# Mutating a minibinder against a streptococcal GNAT toxin

The target is a GNAT domain protein from Streptococcus, the toxin component of a toxin-antitoxin system.

Target sequence: MPEIIDYGSWLGDIKKASSLFDCGDSHVNDYFKKRSGNDSSRRLLLYVSENQILGFVTVSLANLKMSIQNHNEIETDAVLYINGLGVDRKHHREKIGSHLLQVAFSISLSIDMMAPIKGVYLVALREAMDFCDEFEFTYLSRDPMSDFNSKEFPMFLSIETIKDLGILPYLNAYELNDE

Starting binder: MFLEEGMDPTEFFEKVMEEYGDDLEAVYFYYDMAERNLRKLERRGREKDEEEIEFLEEFVQLLAYYLEQNQ

Predicted structure:
């Protein structure tokens, strides 16, 4: 049965499973393989089934410069940053990317309960923009001089919009023995 | 959109035209992205993002007019 699980909690053969992972983009594959096991700055979550890694998502906290208006009221804001999201190319039509993204939303809700954040930020490849559009991400332009020719497209989804999705916060409650 | 402080929709439009004015595919890209953002923000409720919606409305109008004049 497939599940989404923290890298540190998965009992499978991470080295073997990571070596077999191929999302179809060498930079994303390399990013994922470099992240296995040695980075305390980011949370790595795995979509796993039958000792295989079918997908991953990495998240971290970041400060994003967000000026919505001419008021200068919001210079930098805390966001959940999706550093990487990849799905094995053999499984692209199985909604794995959607499940991973929804887990990131669930994490953002949990964080917001403890200390406010503005939402979820990611940088999409051009071919992923329609996928992110389906989740109501808005495109953020950082510099009109380079945006059209970019391979990377910053996108953002507000915490208020995430709250309206009906997704439960990501809570790893301690096992409680109060009987 | 990332909005640097002080850039209104006309200024942003002028910068796009300076870089990409002769490339209608690039201008259409900006139109498409701005239009998609506008529709999403309008669905959430105008009062939630009024200033950004006003920015996008003007920016989309400038791009639409330019595209109309160059077809």

Every structure and effect described here comes from structure prediction, and no binding was measured.

## The center of helix 2

The first mutant combines Y30K and N37F in the binder's second helix. Y30 lies against target P144 and D147 and hydrogen bonds to the P144 backbone, while N37 touches target T138 and bonds to the backbone of Y139. Predicted affinity is much lower than for the starting design. The binder cannot be placed with confidence, perhaps because neither replacement reproduces those hydrogen bonds.

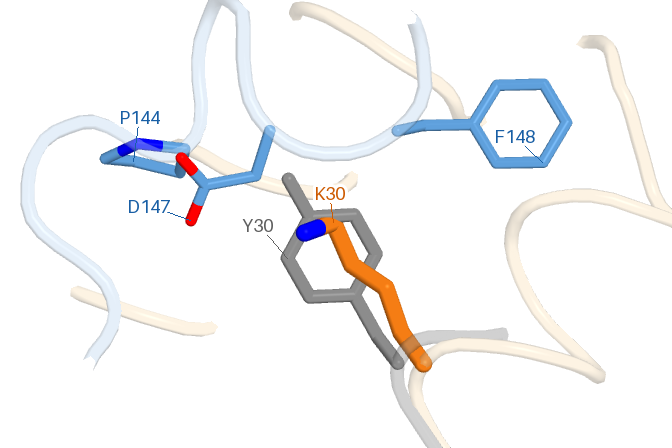
Y30K overlaid on the earlier pose near target P144, D147 and F148, with the old side chain gray, the new one orange and target residues blue. Each close-up shows one of several predicted models, with close polar atoms joined by dashes; the text counts only contacts that most of the models share.

Again from the starting design, R36H and N37H replace that same asparagine and an arginine that forms salt bridges with target D130 and D133. The result is far lower predicted affinity, with no reliable pose. Histidine is shorter than arginine and mostly neutral, so it is probably a poor partner for two carboxylates.

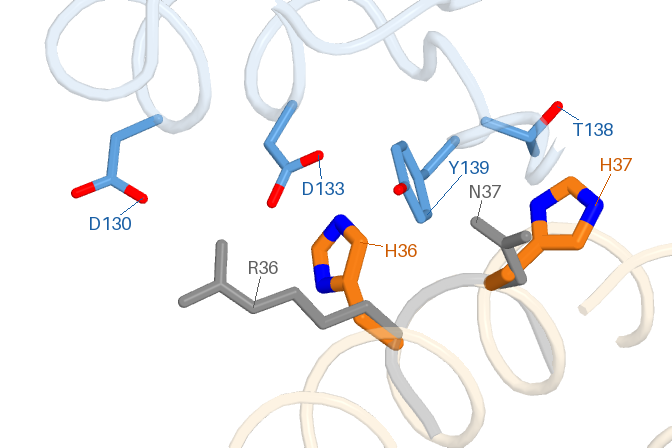
R36H and N37H overlaid on the earlier pose, with target D130, D133, T138 and Y139.

Next, N37A is paired with F2Y, at a loop residue that rests on target S141. Here too, predicted affinity is much lower and the placement uncertain. All three mutants remove N37, which suggests that its bond to the target backbone matters, although none changes it alone.

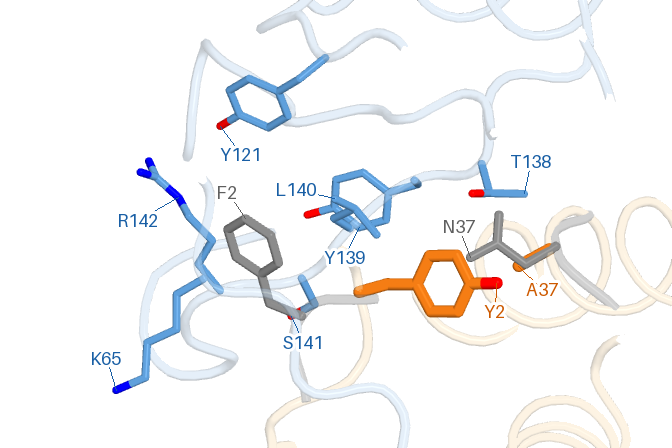
F2Y and N37A overlaid on the earlier pose, along target T138 to R142.

F29W enlarges a ring that sits against target D147, F148 and F153, and R46H changes a loop residue with no stable target partner. Predicted affinity is higher, making this the best design so far. W29 keeps the old contacts and reaches target Y139, while H46 touches target E160 and hydrogen bonds to D164. Binder Y20 and Y30 gain hydrogen bonds too. The indole may fill its aromatic surroundings better, but either mutation could be responsible, and both are carried forward.

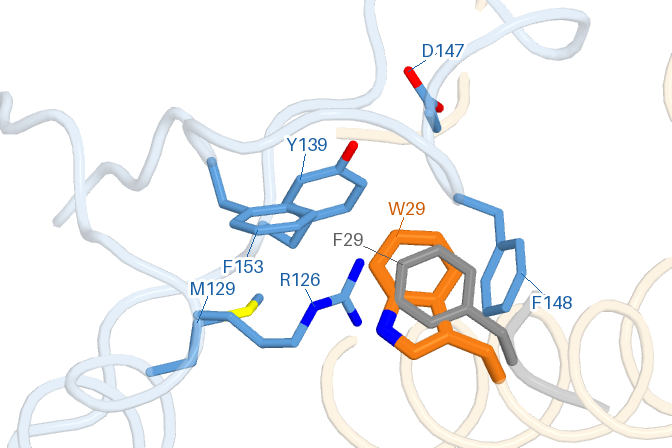
F29W among target Y139, D147, F148 and F153.

## The loops and flanking contacts

M1L, A26V and R43K come together. Binder M1 touches target M66 and L140 and pairs its backbone with Y139 and S141; A26 meets target F148, and R43 forms a salt bridge with target E136. This mutant has lower predicted affinity. K43 keeps the bridge and V26 adds target M145, but L1 loses M66 and the S141 bond, and helix 1 loses contacts with target P144 and M145. The bulkier valine may be nudging that helix away.

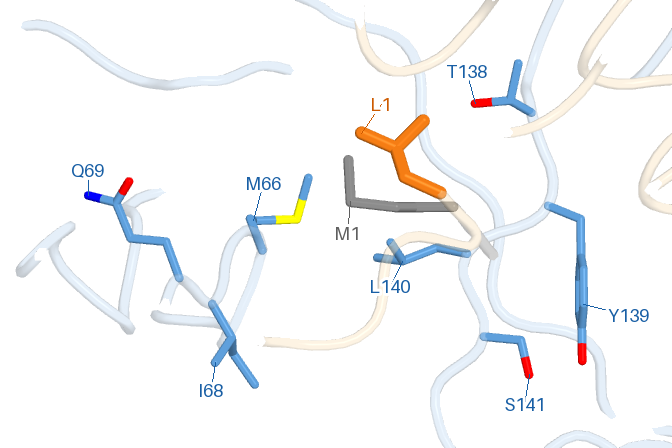
M1L beside target M66, Y139, L140 and S141.

R36E reverses the charge facing target D130 and D133, while K48R alters a helix 3 residue touching target E160. Predicted affinity comes out far lower. E36 now lies near the like-charged D133, and R48 bridges to E160 but approaches the positive target K118. The binder shifts and M1 loses its backbone pairing, plausibly because of this repulsion.

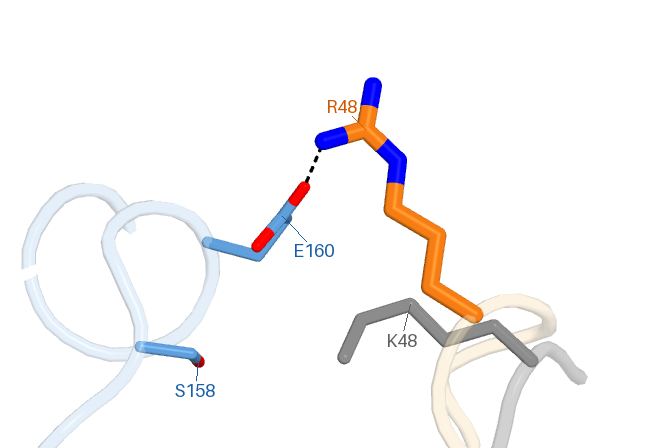
K48R with target S158 and E160.

H46K replaces the histidine contacting target E160 and D164, and E51N changes a helix 3 residue without a lasting contact. The pair gives lower predicted affinity. K46 holds no partner, N51 only grazes target N70, and both binder K48's packing and M1's bond to target Y139 disappear. Since neither arginine nor lysine engages from position 46, shape and hydrogen bond geometry seem to count for more there than positive charge.

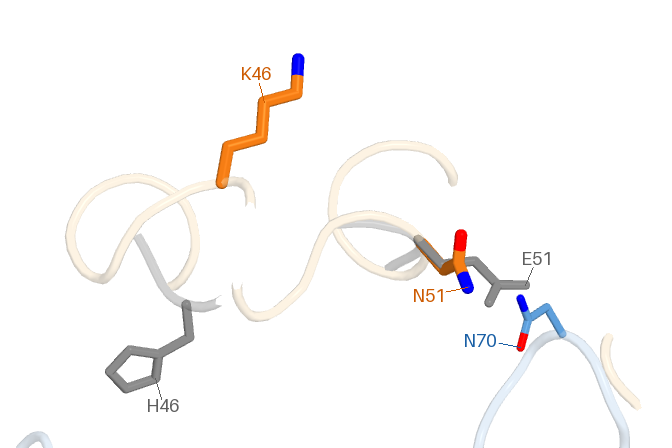
H46K and E51N with target N70, the old binder overlaid on the new pose.

With F2L and E18D, the residues replaced are a ring lying on target Y139 and S141 and a glutamate brushing target M145. Predicted affinity is lower. L2 scarcely reaches S141, D18 has no consistent contact, and binder M1 loses its backbone bonds. The ring may help hold the N-terminus against the target.

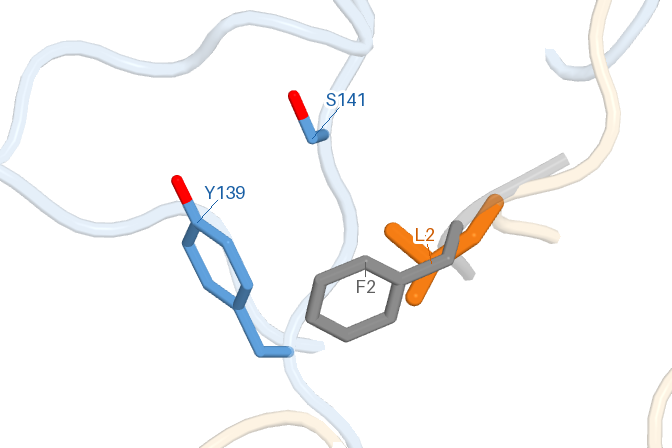
F2L next to target Y139 and S141.

E5T changes a loop residue that skims target S67 and N72, and F12Y adds a hydroxyl to a helix 1 ring resting on target P144. Predicted affinity is much higher, so both join the best design so far. T5 settles against target S141 and R142, while Y12 keeps P144 and hydrogen bonds to S141. This new grip apparently outweighs hydrogen bonds lost by binder M1 and Y30, though the credit cannot be divided between the mutations.

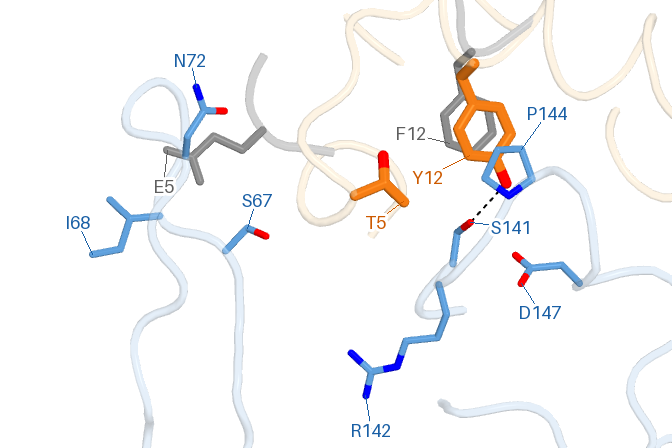
F12Y and E5T around target S141, R142 and P144.

The next mutant carries E4D, M33V and K48Q. Binder E4 touches target M66 and S67, bonding to the latter's backbone; M33 lies on target M129 and Y139; and K48 bridges to target E160. Predicted affinity is essentially unchanged, and the mutations are not kept. D4 retains only M66, V33 only Y139, and Q48 hardly meets E160. New contacts from binder Y12 to target D147 and from binder W29 to target M129 may compensate.

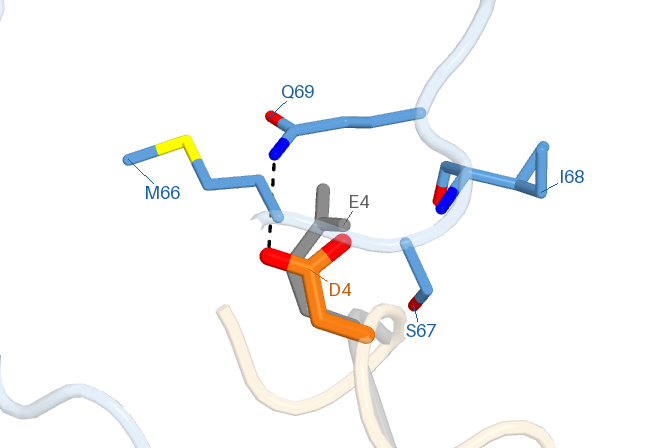
E4D near target M66, S67, I68 and Q69.

## The aromatic contacts of helices 1 and 2

E18Y alters a residue lying on target M145, and W29M replaces the indole set among target Y139, D147, F148 and F153. Much lower predicted affinity follows. Y18 finds no stable partner, and M29 keeps F148 and F153 but trades Y139 and D147 for target R126. The binder's N-terminus also loses contacts with Y139. A flexible methionine probably cannot cover this patch as a broad ring does, although E18Y may contribute.

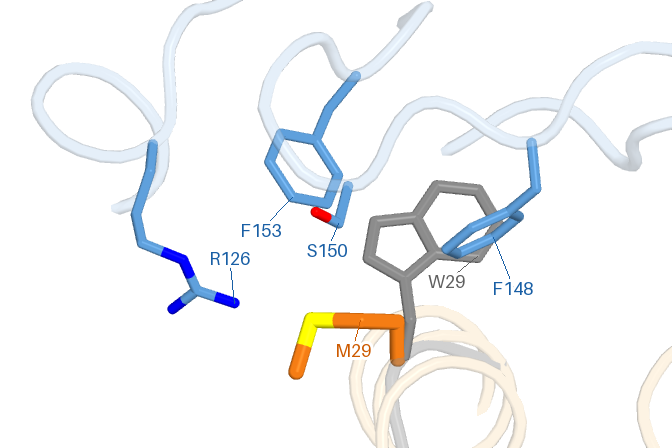
W29M with target R126, F148 and F153, the old binder overlaid on the new pose.

Y20F, L41F and R44F introduce three phenylalanines. Y20 touches target M145 and F148 and hydrogen bonds to N149 and the M145 backbone. L41 just reaches target T138, and R44 bonds to target T161 and the E136 backbone. Together they give higher predicted affinity and become part of the best design so far. F20 stays packed without its hydrogen bonds, F41 rests on T138, and F44 covers target E136, T161 and L165. Added nonpolar contact likely repays the lost polar bonds.

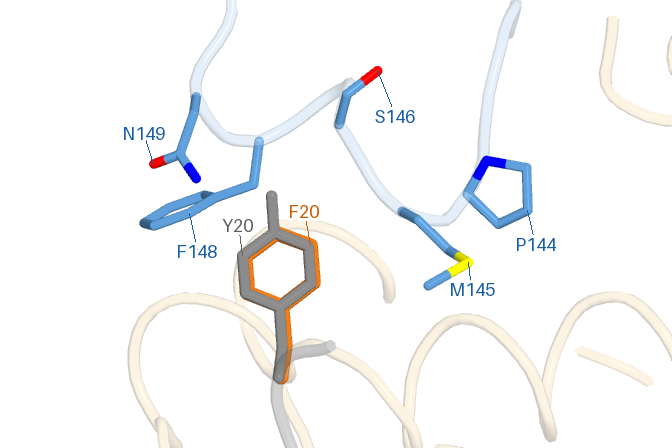
Y20F against target M145, F148 and N149.

F20Y returns the hydroxyl to the ring on target M145, F148 and N149, while M33T shortens a side chain touching target Y139. Predicted affinity hardly moves, so the best design so far stands. Y20 regains its hydrogen bonds and T33 still meets Y139. Unless the two effects cancel, the hydroxyl is optional, which would point to F41 or F44 as the source of the preceding gain.

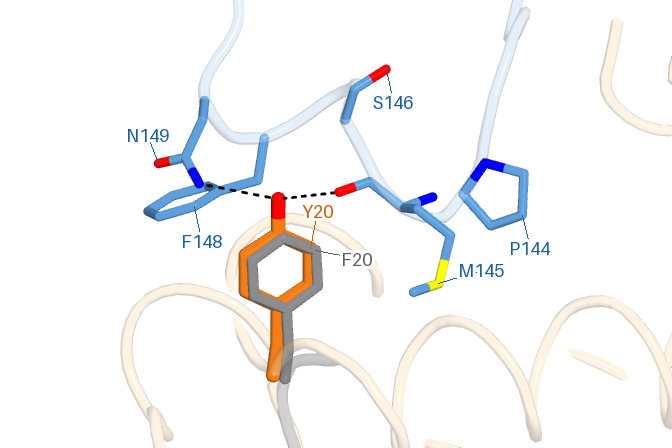
F20Y beside target M145, F148 and N149.

E11M, at a position without a regular target contact, accompanies F20V and F44V. F20 lies on target M145, F148 and N149, and F44 on target E136, T161 and L165. Predicted affinity is far lower for this combination. V20 loses its hold, V44 no longer reaches L165, and binder T5, M7 and Y12 lose packing too. Valine seems too short for these sites, and its branching is also less favorable in helices.

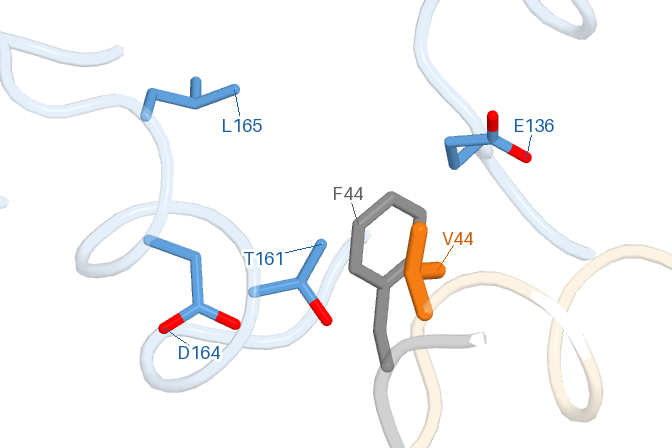
F44V with target E136, T161, D164 and L165.

## The acidic patch opposite helix 2

V16A trims a residue touching target P144, and R36I puts a hydrophobic side chain in place of the arginine bridging target D130 and D133. This leaves predicted affinity much lower. A16 still touches P144, whereas I36 makes only glancing contact with D133, so the missing salt bridges are the likelier cause.

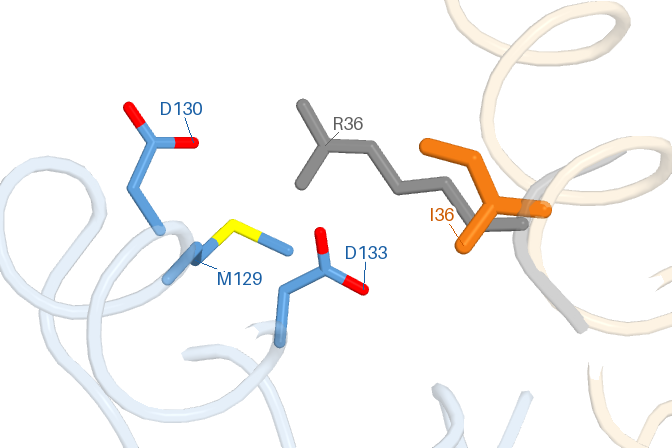
R36I facing target M129, D130 and D133.

A26G, R36K and K48Q change the alanine on target F148, that same arginine, and the lysine bridging to target E160. Predicted affinity is again far lower. G26 makes little contact with F148, K36 touches D133 without either salt bridge, and Q48 hydrogen bonds to E160. Helix 1 also loses contacts. K48Q appeared earlier in a neutral mutant, so suspicion falls on glycine loosening the helix, or on lysine lacking arginine's reach across both aspartates.

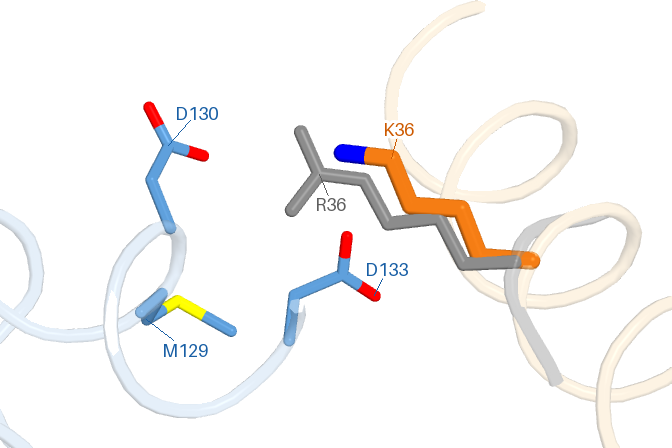
R36K opposite target M129, D130 and D133.

## The whole interface

The best design overall carries E5T, F12Y, Y20F, F29W, L41F, R44F and R46H. Its interface is confidently modelled, and its predicted affinity is much higher than the starting design's.

Final binder: MFLETGMDPTEYFEKVMEEFGDDLEAVYWYYDMAERNLRKFERFGHEKDEEEIEFLEEFVQLLAYYLEQNQ

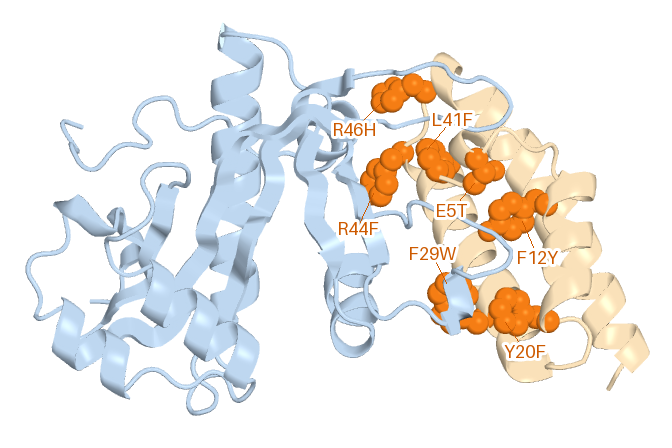
The final complex, with the target pale blue, the binder pale orange and side chains that differ from the start as orange spheres.

The predictions favor a binder whose second helix combines broad rings with well-placed polar groups: W29 against target Y139, F148 and F153, Y30 and N37 bonding to the target backbone, and R36 spanning target D130 and D133. Binder K40, R43 and K48 pair with target D133, E136 and E160. Toward the helix's end, they favor phenylalanines at 41 and 44, followed by a histidine at 46 facing target D164.

Along the target loop from Y139 to M145, the favored binder has backbone pairing from M1, a phenylalanine at 2, and T5 and Y12 around target S141. Position 20 appears to accept either phenylalanine or tyrosine, and position 33 tolerates smaller residues.

Because mutations always came in groups, these preferences are inferences. With that caveat, the predictions argue against replacing R36 (even with lysine), removing the hydrogen bonds of Y30 or N37, or swapping the rings at 2, 20, 29 and 44 for smaller aliphatic side chains.